# Editing a minibinder against fungal succinate dehydrogenase assembly factor 2

The target was fungal mitochondrial succinate dehydrogenase assembly factor 2: MDIDTPYPNLPPIPRPNEPLEKKRARLVYQSRKRGILETDLLLSTFSKENLQSFDLAQLEEYDKLLDEPDWDIFYWATDKKTVPDRWQNSPVLAMIRQHAKNEKKVVLRMPEL

The starting design was a 63-residue helical minibinder: SEAFVRKAFFIINNPKKFSLSELRDFYDEIKEAIERGEGDSLEYEFMLEDVEHIIKYYEKLNQ

Here is the predicted structure of the unmutated complex.
Amino acid sequence: MDIDTPYPNLPPIPRPNEPLEKKRARLVYQSRKRGILETDLLLSTFSKENLQSFDLAQLEEYDKLLDEPDWDIFYWATDKKTVPDRWQNSPVLAMIRQHAKNEKKVVLRMPEL
Amino acid sequence: SEAFVRKAFFIINNPKKFSLSELRDFYDEIKEAIERGEGDSLEYEFMLEDVEHIIKYYEKLNQ
Repeated sequence: MDIDTPYPNLPPIPRPNEPLEKKRARLVYQSRKRGILETDLLLSTFSKENLQSFDLAQLEEYDKLLDEPDWDIFYWATDKKTVPDRWQNSPVLAMIRQHAKNEKKVVLRMPEL
Repeated sequence: SEAFVRKAFFIINNPKKFSLSELRDFYDEIKEAIERGEGDSLEYEFMLEDVEHIIKYYEKLNQ
């Protein structure tokens, strides 16, 4: 079978005039529904800790980031892949990268017994 | 129920594993669950939107 295609990348659903709190709830939902366990865990914990405090500009930036492929998001966040110019200076991606580092530090500091 | 949400996430993330008919049946299943007041209403509405988006995409491919 030569259709070894990745998860389909449908164009985003248009959301004109989406109310702020509906956008926040949708982005929490979209953070949880990722198709890759590593990205699901990263974004689920990130969204739980951060999205309630995001303003509209931060939510809009996160919304655009979630349109990227799951593996790219994960690899950019964990320094496994070079961040493209469009995300190089993103404050939201920087927050996600710090979150990924903090999760790694928590695992390294767990009791050894 | 959490099991229903997990089923929805699997279908939404793997739509090519399902026929258009199966996707339409699942759309109706979510819609009926919403009408019965099951689950978090915003979450189920977002799931319904995602399944509908997939269905419409595949319908256009078949034209």

The site combined the target's proline-rich N-terminal loop with a helix displaying Lys22, Ala25, Arg26, Tyr29 and Arg32, followed by Lys33, Arg34 and Gly35. The binder met it mainly with its first and third helices. Every structure here, and every gain, loss or lack of change, was computed rather than measured. Each design was made by editing the incumbent, the best design up to that point, and was compared with it.

## The third helix

Glu49Phe was predicted to be deleterious. The binder's glutamate had formed a salt bridge with target Arg15, whereas the ring packed against Arg15 and Ile13. Although salt bridges appeared elsewhere, nonpolar contact seemed a poor exchange for this charge pair.

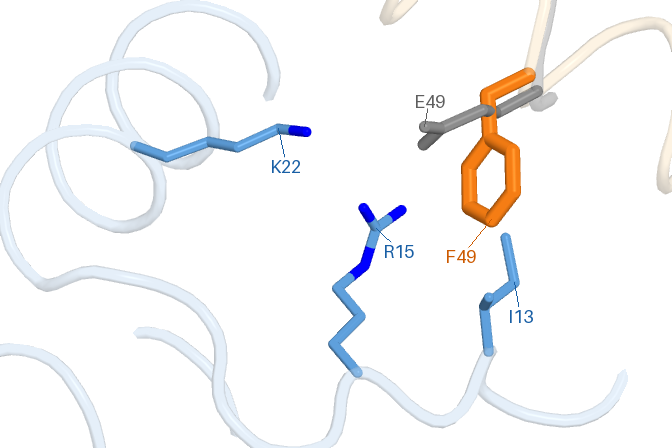
Glu49Phe beside target Ile13, Arg15 and Lys22, with the old side chain gray, the new one orange and target residues blue. Only one of the repeated predictions is pictured each time, with dashes for its possible hydrogen bonds; a bond that most other predictions lack is treated as absent in the text.

Leu42Phe with Asp50Tyr gave a far poorer predicted binder, for which no reliable pose emerged. Binder Leu42 had only grazed target Ala25, but Asp50 had packed and hydrogen-bonded with target Tyr29 and paired with Lys33. Losing that carboxylate was a plausible cause, though either bulky ring could have contributed.

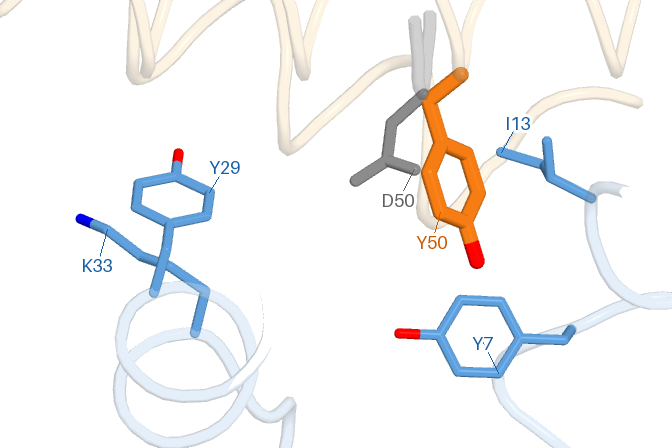
Asp50Tyr with target Tyr7, Ile13, Tyr29 and Lys33.

The predicted effect of Phe46Leu with Ile54Leu was negative. Binder Phe46 had lain across target Lys22, Ala25, Arg26 and Tyr29, while leucine reached only the latter two. Position 54 traded a faint touch on target Leu10 for packing against Tyr7. Reduced coverage of the target helix may have mattered, but the edits were not separated.

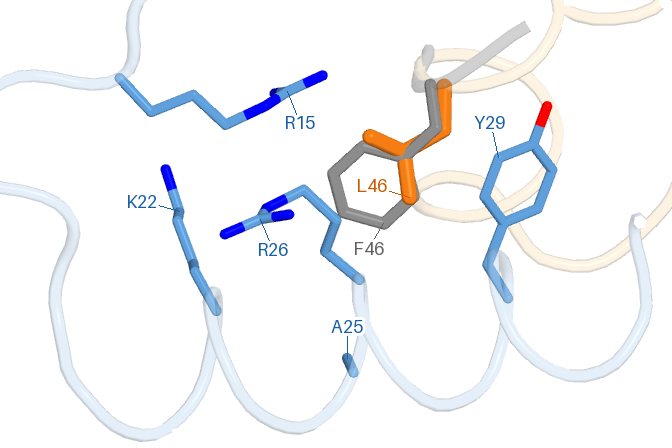
Phe46Leu with target Lys22, Ala25, Arg26 and Tyr29.

Leu42Val was predicted to bind more tightly and became the incumbent. Like leucine, valine only brushed target Ala25, so local contacts did not explain the gain. Elsewhere, binder Glu2 paired with target Arg32, and binder Arg6 paired with target Asp40 while approaching the like-charged Arg32. The same changes had accompanied Glu49Phe, so they were no guarantee of improvement.

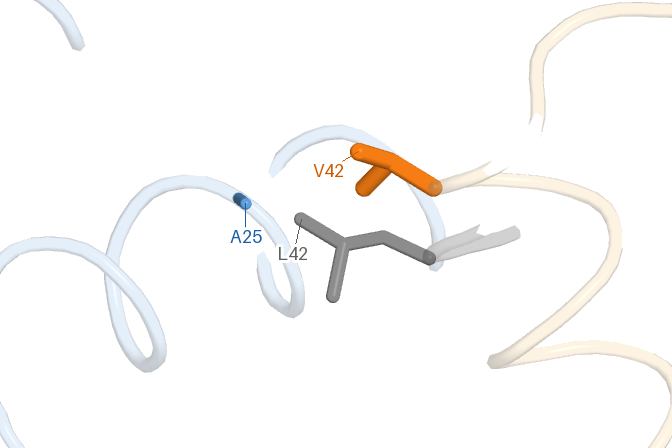
Leu42Val beside target Ala25.

## The first helix and target Lys33

Phe9Met with Asn13Asp was predicted to be strongly deleterious. Binder Phe9 had packed against target Tyr29, Arg32 and Lys33, and methionine lost Arg32. Binder Asn13 had hydrogen-bonded to the backbone of target Lys33 and rested on Gly35, whereas aspartate, which lacks the amide donor, kept only a faint contact with Gly35. Either edit could have been responsible.

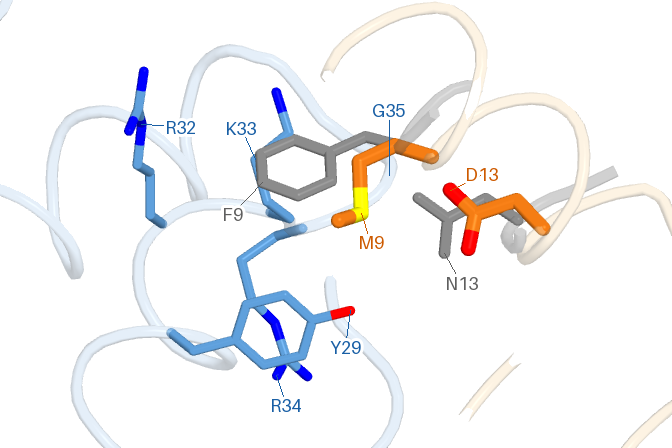
Phe9Met and Asn13Asp with target Tyr29, Arg32, Lys33 and Gly35.

Ile12Glu was a poorer predicted binder. The glutamate retained isoleucine's packing on target Lys33, added a salt bridge to it and hydrogen-bonded to target Tyr29. However, binder Asp50 lost its own hydrogen bond and packing with Tyr29. The new acid appeared to compete for a partner that was already well served.

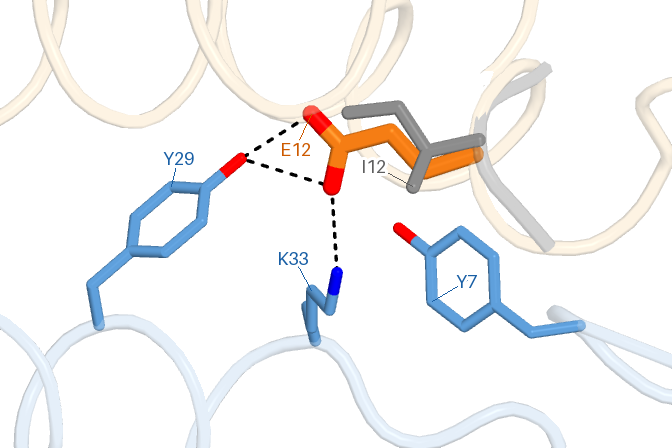
Ile12Glu with target Tyr7, Tyr29 and Lys33.

## The third helix along the target's loop and helix

Glu49Met with His53Tyr was predicted to bind more weakly. Methionine gave up the salt bridge to target Arg15 and the packing on Ile13. Tyrosine kept histidine's contacts with target Leu10 and Ile13 and reached Pro14, but lost the hydrogen bond to the Pro11 backbone. Binder Tyr57 also let go of target Asn9. Together, the edits seemed to sacrifice useful polar contacts.

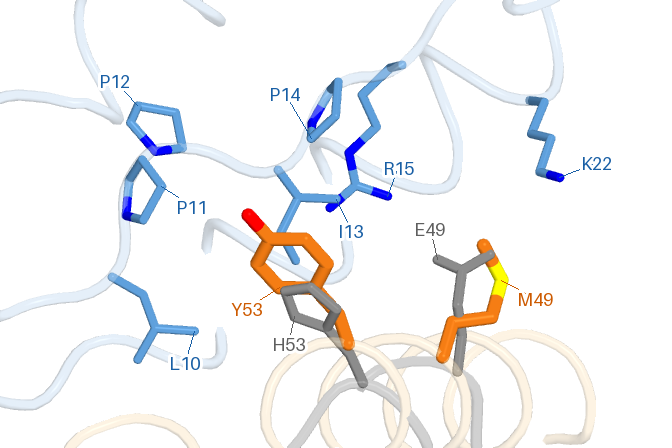
His53Tyr and Glu49Met with target Leu10, Pro11, Ile13, Pro14 and Arg15.

For Phe46Met, the predicted effect was negative. Like leucine earlier, methionine packed on target Arg26 and Tyr29 but missed Lys22 and Ala25. This single edit suggested that hydrophobicity was not enough, and that a broad, flat ring better covered this face of the target helix.

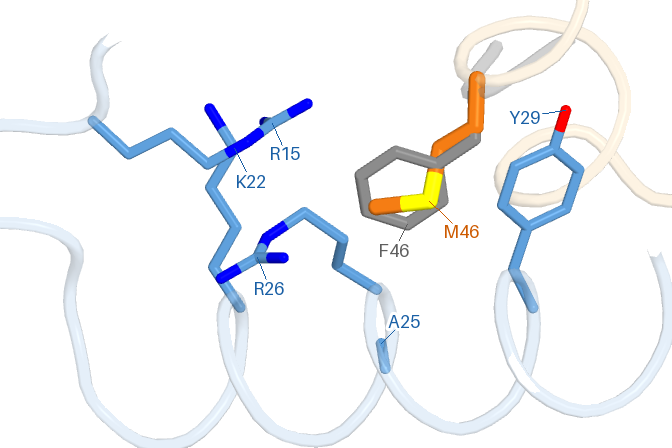
Phe46Met with target Lys22, Ala25, Arg26 and Tyr29.

Glu43Asp was predicted to be deleterious. Both acids packed on target Tyr29 and paired with Arg32, so the direct contacts offered little explanation. Binder Glu2 did lose its salt bridge to target Arg32, and binder Tyr57 its hydrogen bond to the backbone of target Asn9. The shorter side chain may have altered the fit, and aspartate is also less favorable in a helix.

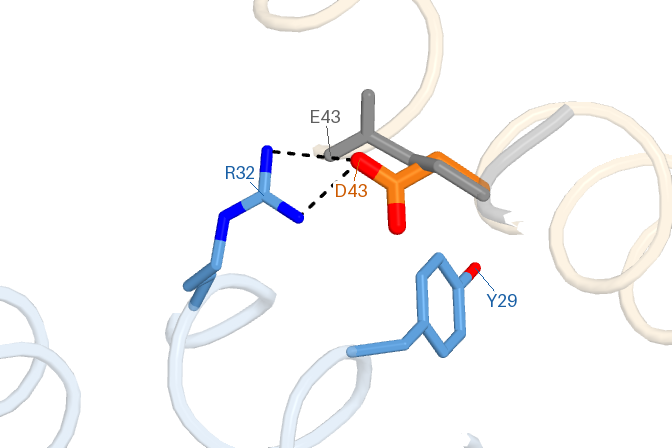
Glu43Asp with target Tyr29 and Arg32.

Phe46Glu was predicted to bind much more weakly. The glutamate kept contact with target Arg26 and Tyr29 and gained a salt bridge to Arg15, but it abandoned Lys22 and Ala25 and lay near the like-charged target Glu18. Even amid basic residues, this position seemed to need a ring's nonpolar surface more than a negative charge.

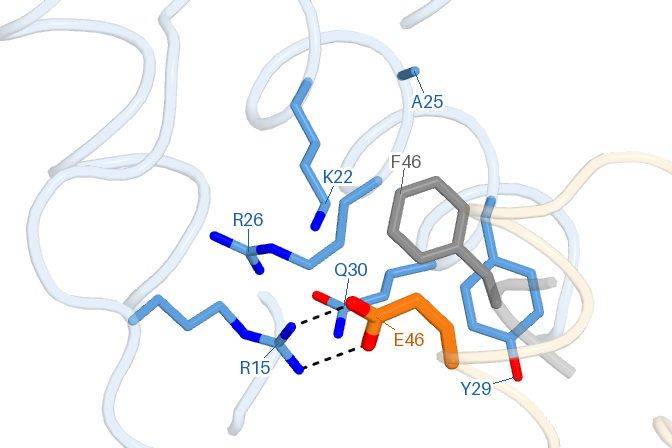
Phe46Glu with target Arg15, Lys22, Ala25, Arg26 and Tyr29.

## Around the edges of the helical patch

Asn13Thr was predicted to be neutral, and the incumbent stayed. Threonine still rested on target Gly35 but made no hydrogen bond to the Lys33 backbone. That bond therefore looked dispensable, and its loss alone was unlikely to explain the earlier result of Phe9Met with Asn13Asp.

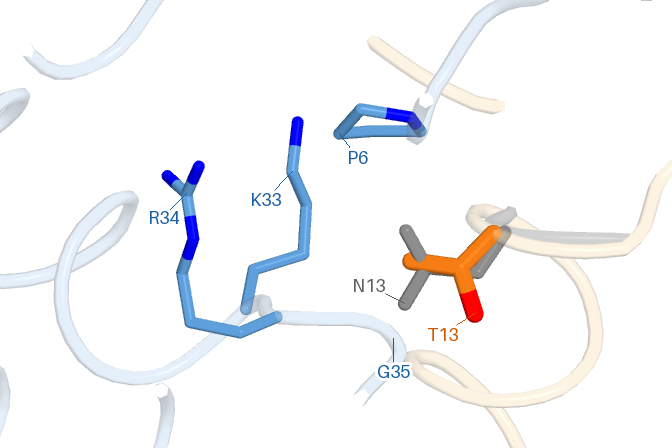
Asn13Thr with target Pro6, Lys33, Arg34 and Gly35.

Val42Ala gave a poorer predicted binder. Both residues made only glancing contact with target Ala25, leaving the result unexplained by contacts. With valine ahead of both leucine and alanine, an intermediate size may have suited this position best.

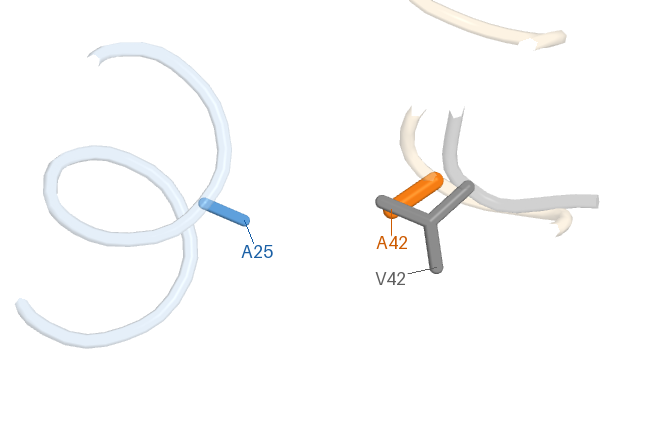
Val42Ala beside target Ala25.

Glu2Tyr with Lys16His was predicted to be beneficial, and this design became the incumbent, retaining Leu42Val. Tyr2 gave up the salt bridge to target Arg32, and neither new residue had a stable target contact in this model. Binder Arg6 no longer lay near target Arg32, which may have eased repulsion, but binder Ile12 and Tyr57 each lost some packing. The contacts did not clearly explain the gain, and neither edit could be credited alone.

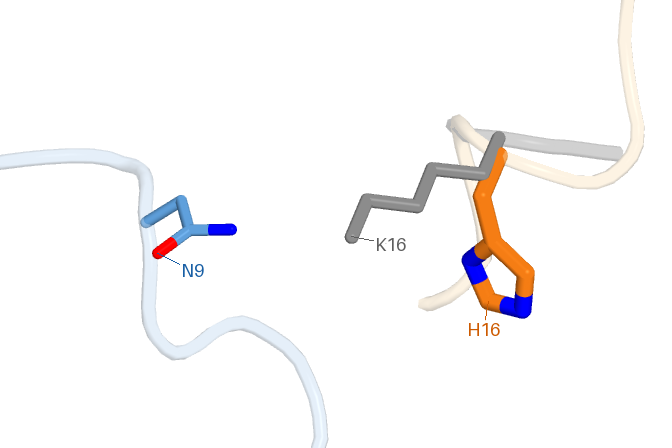
Lys16His near target Asn9.

Ile12Val was a better predicted binder and was carried forward as the incumbent. Isoleucine by then only skimmed target Tyr29 and Lys33, whereas valine packed against Lys33. Farther away, the backbone of binder Leu20 gained a hydrogen bond to target Asp4. A smaller nonpolar residue may have let the surfaces settle together without the competition that glutamate had introduced.

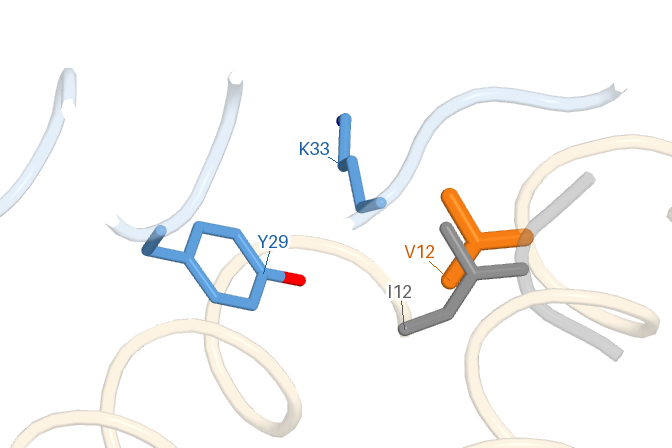
Ile12Val with target Tyr29 and Lys33.

## Contacts with the target's loops

The predicted effect of Phe9Ser with His53Phe was strongly negative. Serine hydrogen-bonded to the backbone of target Lys33 and Arg34 but lost the ring's packing on Tyr29 and Arg32. Phe53, like tyrosine before it, reached target Pro14 while forfeiting the hydrogen bond to Pro11. The binder shifted on the target, possibly because two anchors had changed at once.

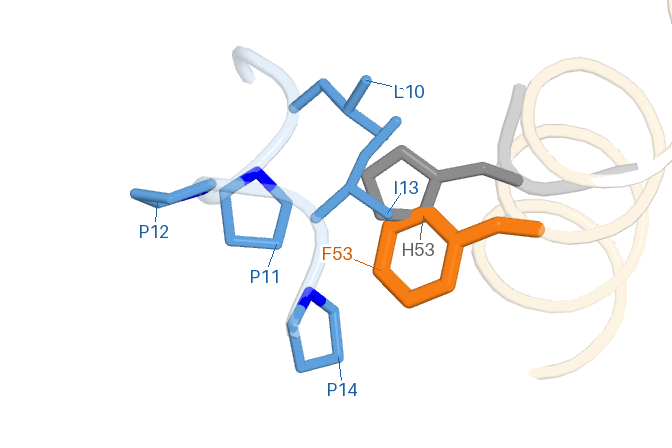
His53Phe with target Leu10, Pro11, Ile13 and Pro14.

Asn13Tyr with Tyr58Phe was predicted to bind far more weakly. Tyr13 reached target Thr5, Pro6 and Arg34 and hydrogen-bonded to Asp70 and the Gly35 backbone. Binder Tyr58 had packed on target Thr5, Pro6 and Pro8 and hydrogen-bonded to the Pro6 backbone, and phenylalanine held none of these contacts. The pose moved, and binder Phe18 and Leu20 lost their backbone hydrogen bonds to target Thr5 and Asp4. Crowding by Tyr13, the missing hydroxyl at position 58, or both may have dislodged the target's loop.

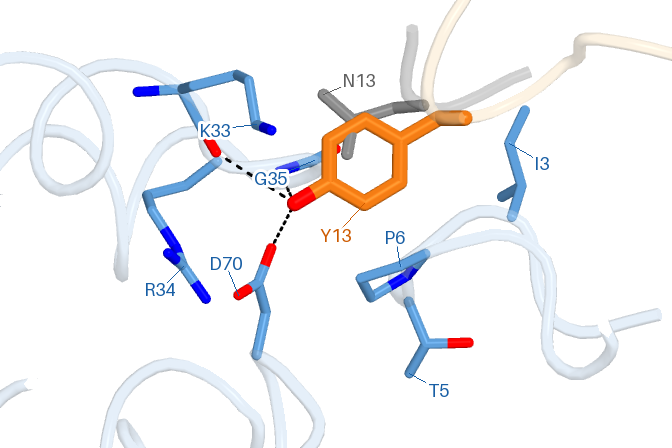
Asn13Tyr with target Thr5, Pro6, Arg34, Gly35 and Asp70.

## The binder's framework beside the interface

Leu61Pro was predicted to be highly deleterious. Leucine had only brushed target Pro6, and proline made no lasting contact. However, binder Pro15 lost target Pro8, and the backbone hydrogen bonds to target Asp4 and Thr5 disappeared. Proline cannot donate a helical hydrogen bond, so it may have distorted the end of the third helix beside the target's loop.

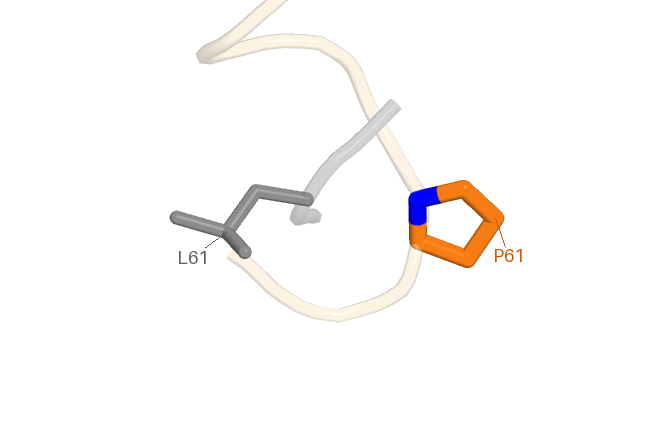
Leu61Pro, with the old binder laid onto the new pose and no target residue close enough to be drawn.

Glu43Pro gave a much poorer predicted binder. Proline lost both the packing on target Tyr29 and the salt bridge with Arg32, and binder Val12, Leu20 and Glu49 also lost contacts. The edit probably disturbed the third helix as well as removing a charge, a harsher change than aspartate had been.

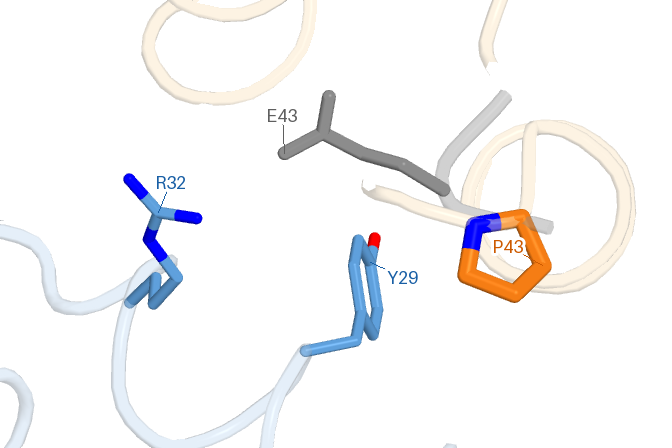
Glu43Pro with target Tyr29 and Arg32.

For Phe18Ile, the predicted effect was large and negative. Binder Phe18 had hydrogen-bonded through its backbone to target Thr5, while Ile18 made no persistent contact, and the bond from binder Leu20 to target Asp4 vanished too. Because isoleucine has the same backbone groups, the ring presumably helped hold the binder's loop in shape.

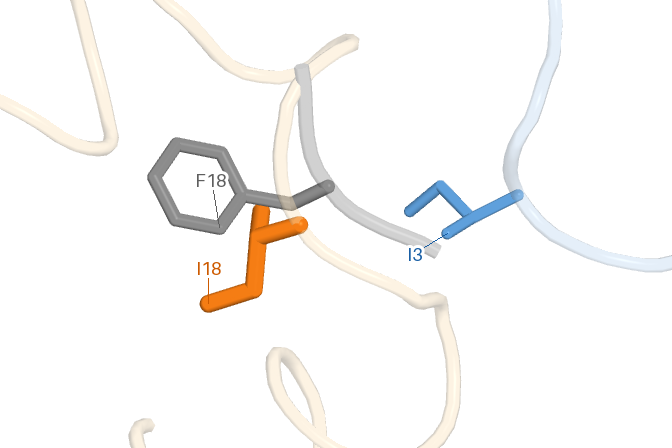
Phe18Ile near target Ile3.

## The whole interface

The best design carried Glu2Tyr, Ile12Val, Lys16His and Leu42Val, and was predicted to bind much more tightly than the starting design: SYAFVRKAFFIVNNPHKFSLSELRDFYDEIKEAIERGEGDSVEYEFMLEDVEHIIKYYEKLNQ

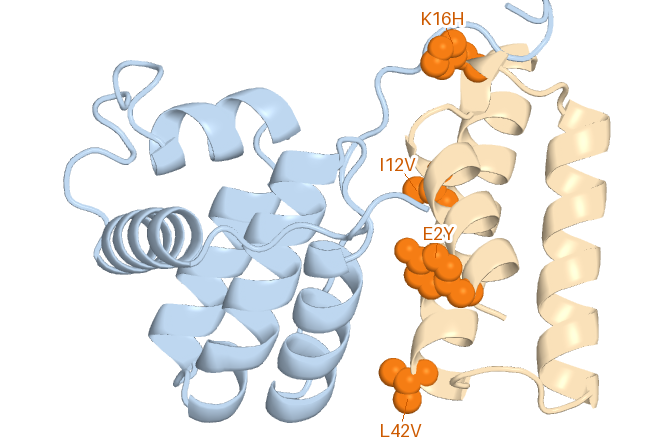
The final complex, with the target pale blue, the binder pale orange and side chains that differ from the start as orange spheres.

Against the target's helix and the adjoining Lys33, the predictions favored aromatic surface surrounded by well-placed acids. Binder Phe46 spanned target Lys22, Ala25, Arg26 and Tyr29, and binder Phe9, edited only in pairs, covered Tyr29, Arg32 and Lys33. Binder Glu43, Glu49 and Asp50 paired with target Arg32, Arg15 and Lys33, respectively. At the margins, valine was preferred at binder positions 12 and 42, and position 13 accepted asparagine or threonine.

Along the target's N-terminal loop, the favored design combined packing with hydrogen bonds to the backbone. Binder His53, Tyr57 and Tyr58 bonded to target Pro11, Asn9 and Pro6, although none was edited alone. Binder Pro15 and His16 rested on target Pro8 in the final model, and the backbones of binder Phe18 and Leu20 held target Thr5 and Asp4.

The predictions favored keeping the rings at binder positions 18 and 46 and the glutamates at 43 and 49, while avoiding extra acids at 12 or 46 and proline in the third helix. New contacts tended not to pay when they came at the expense of established ones.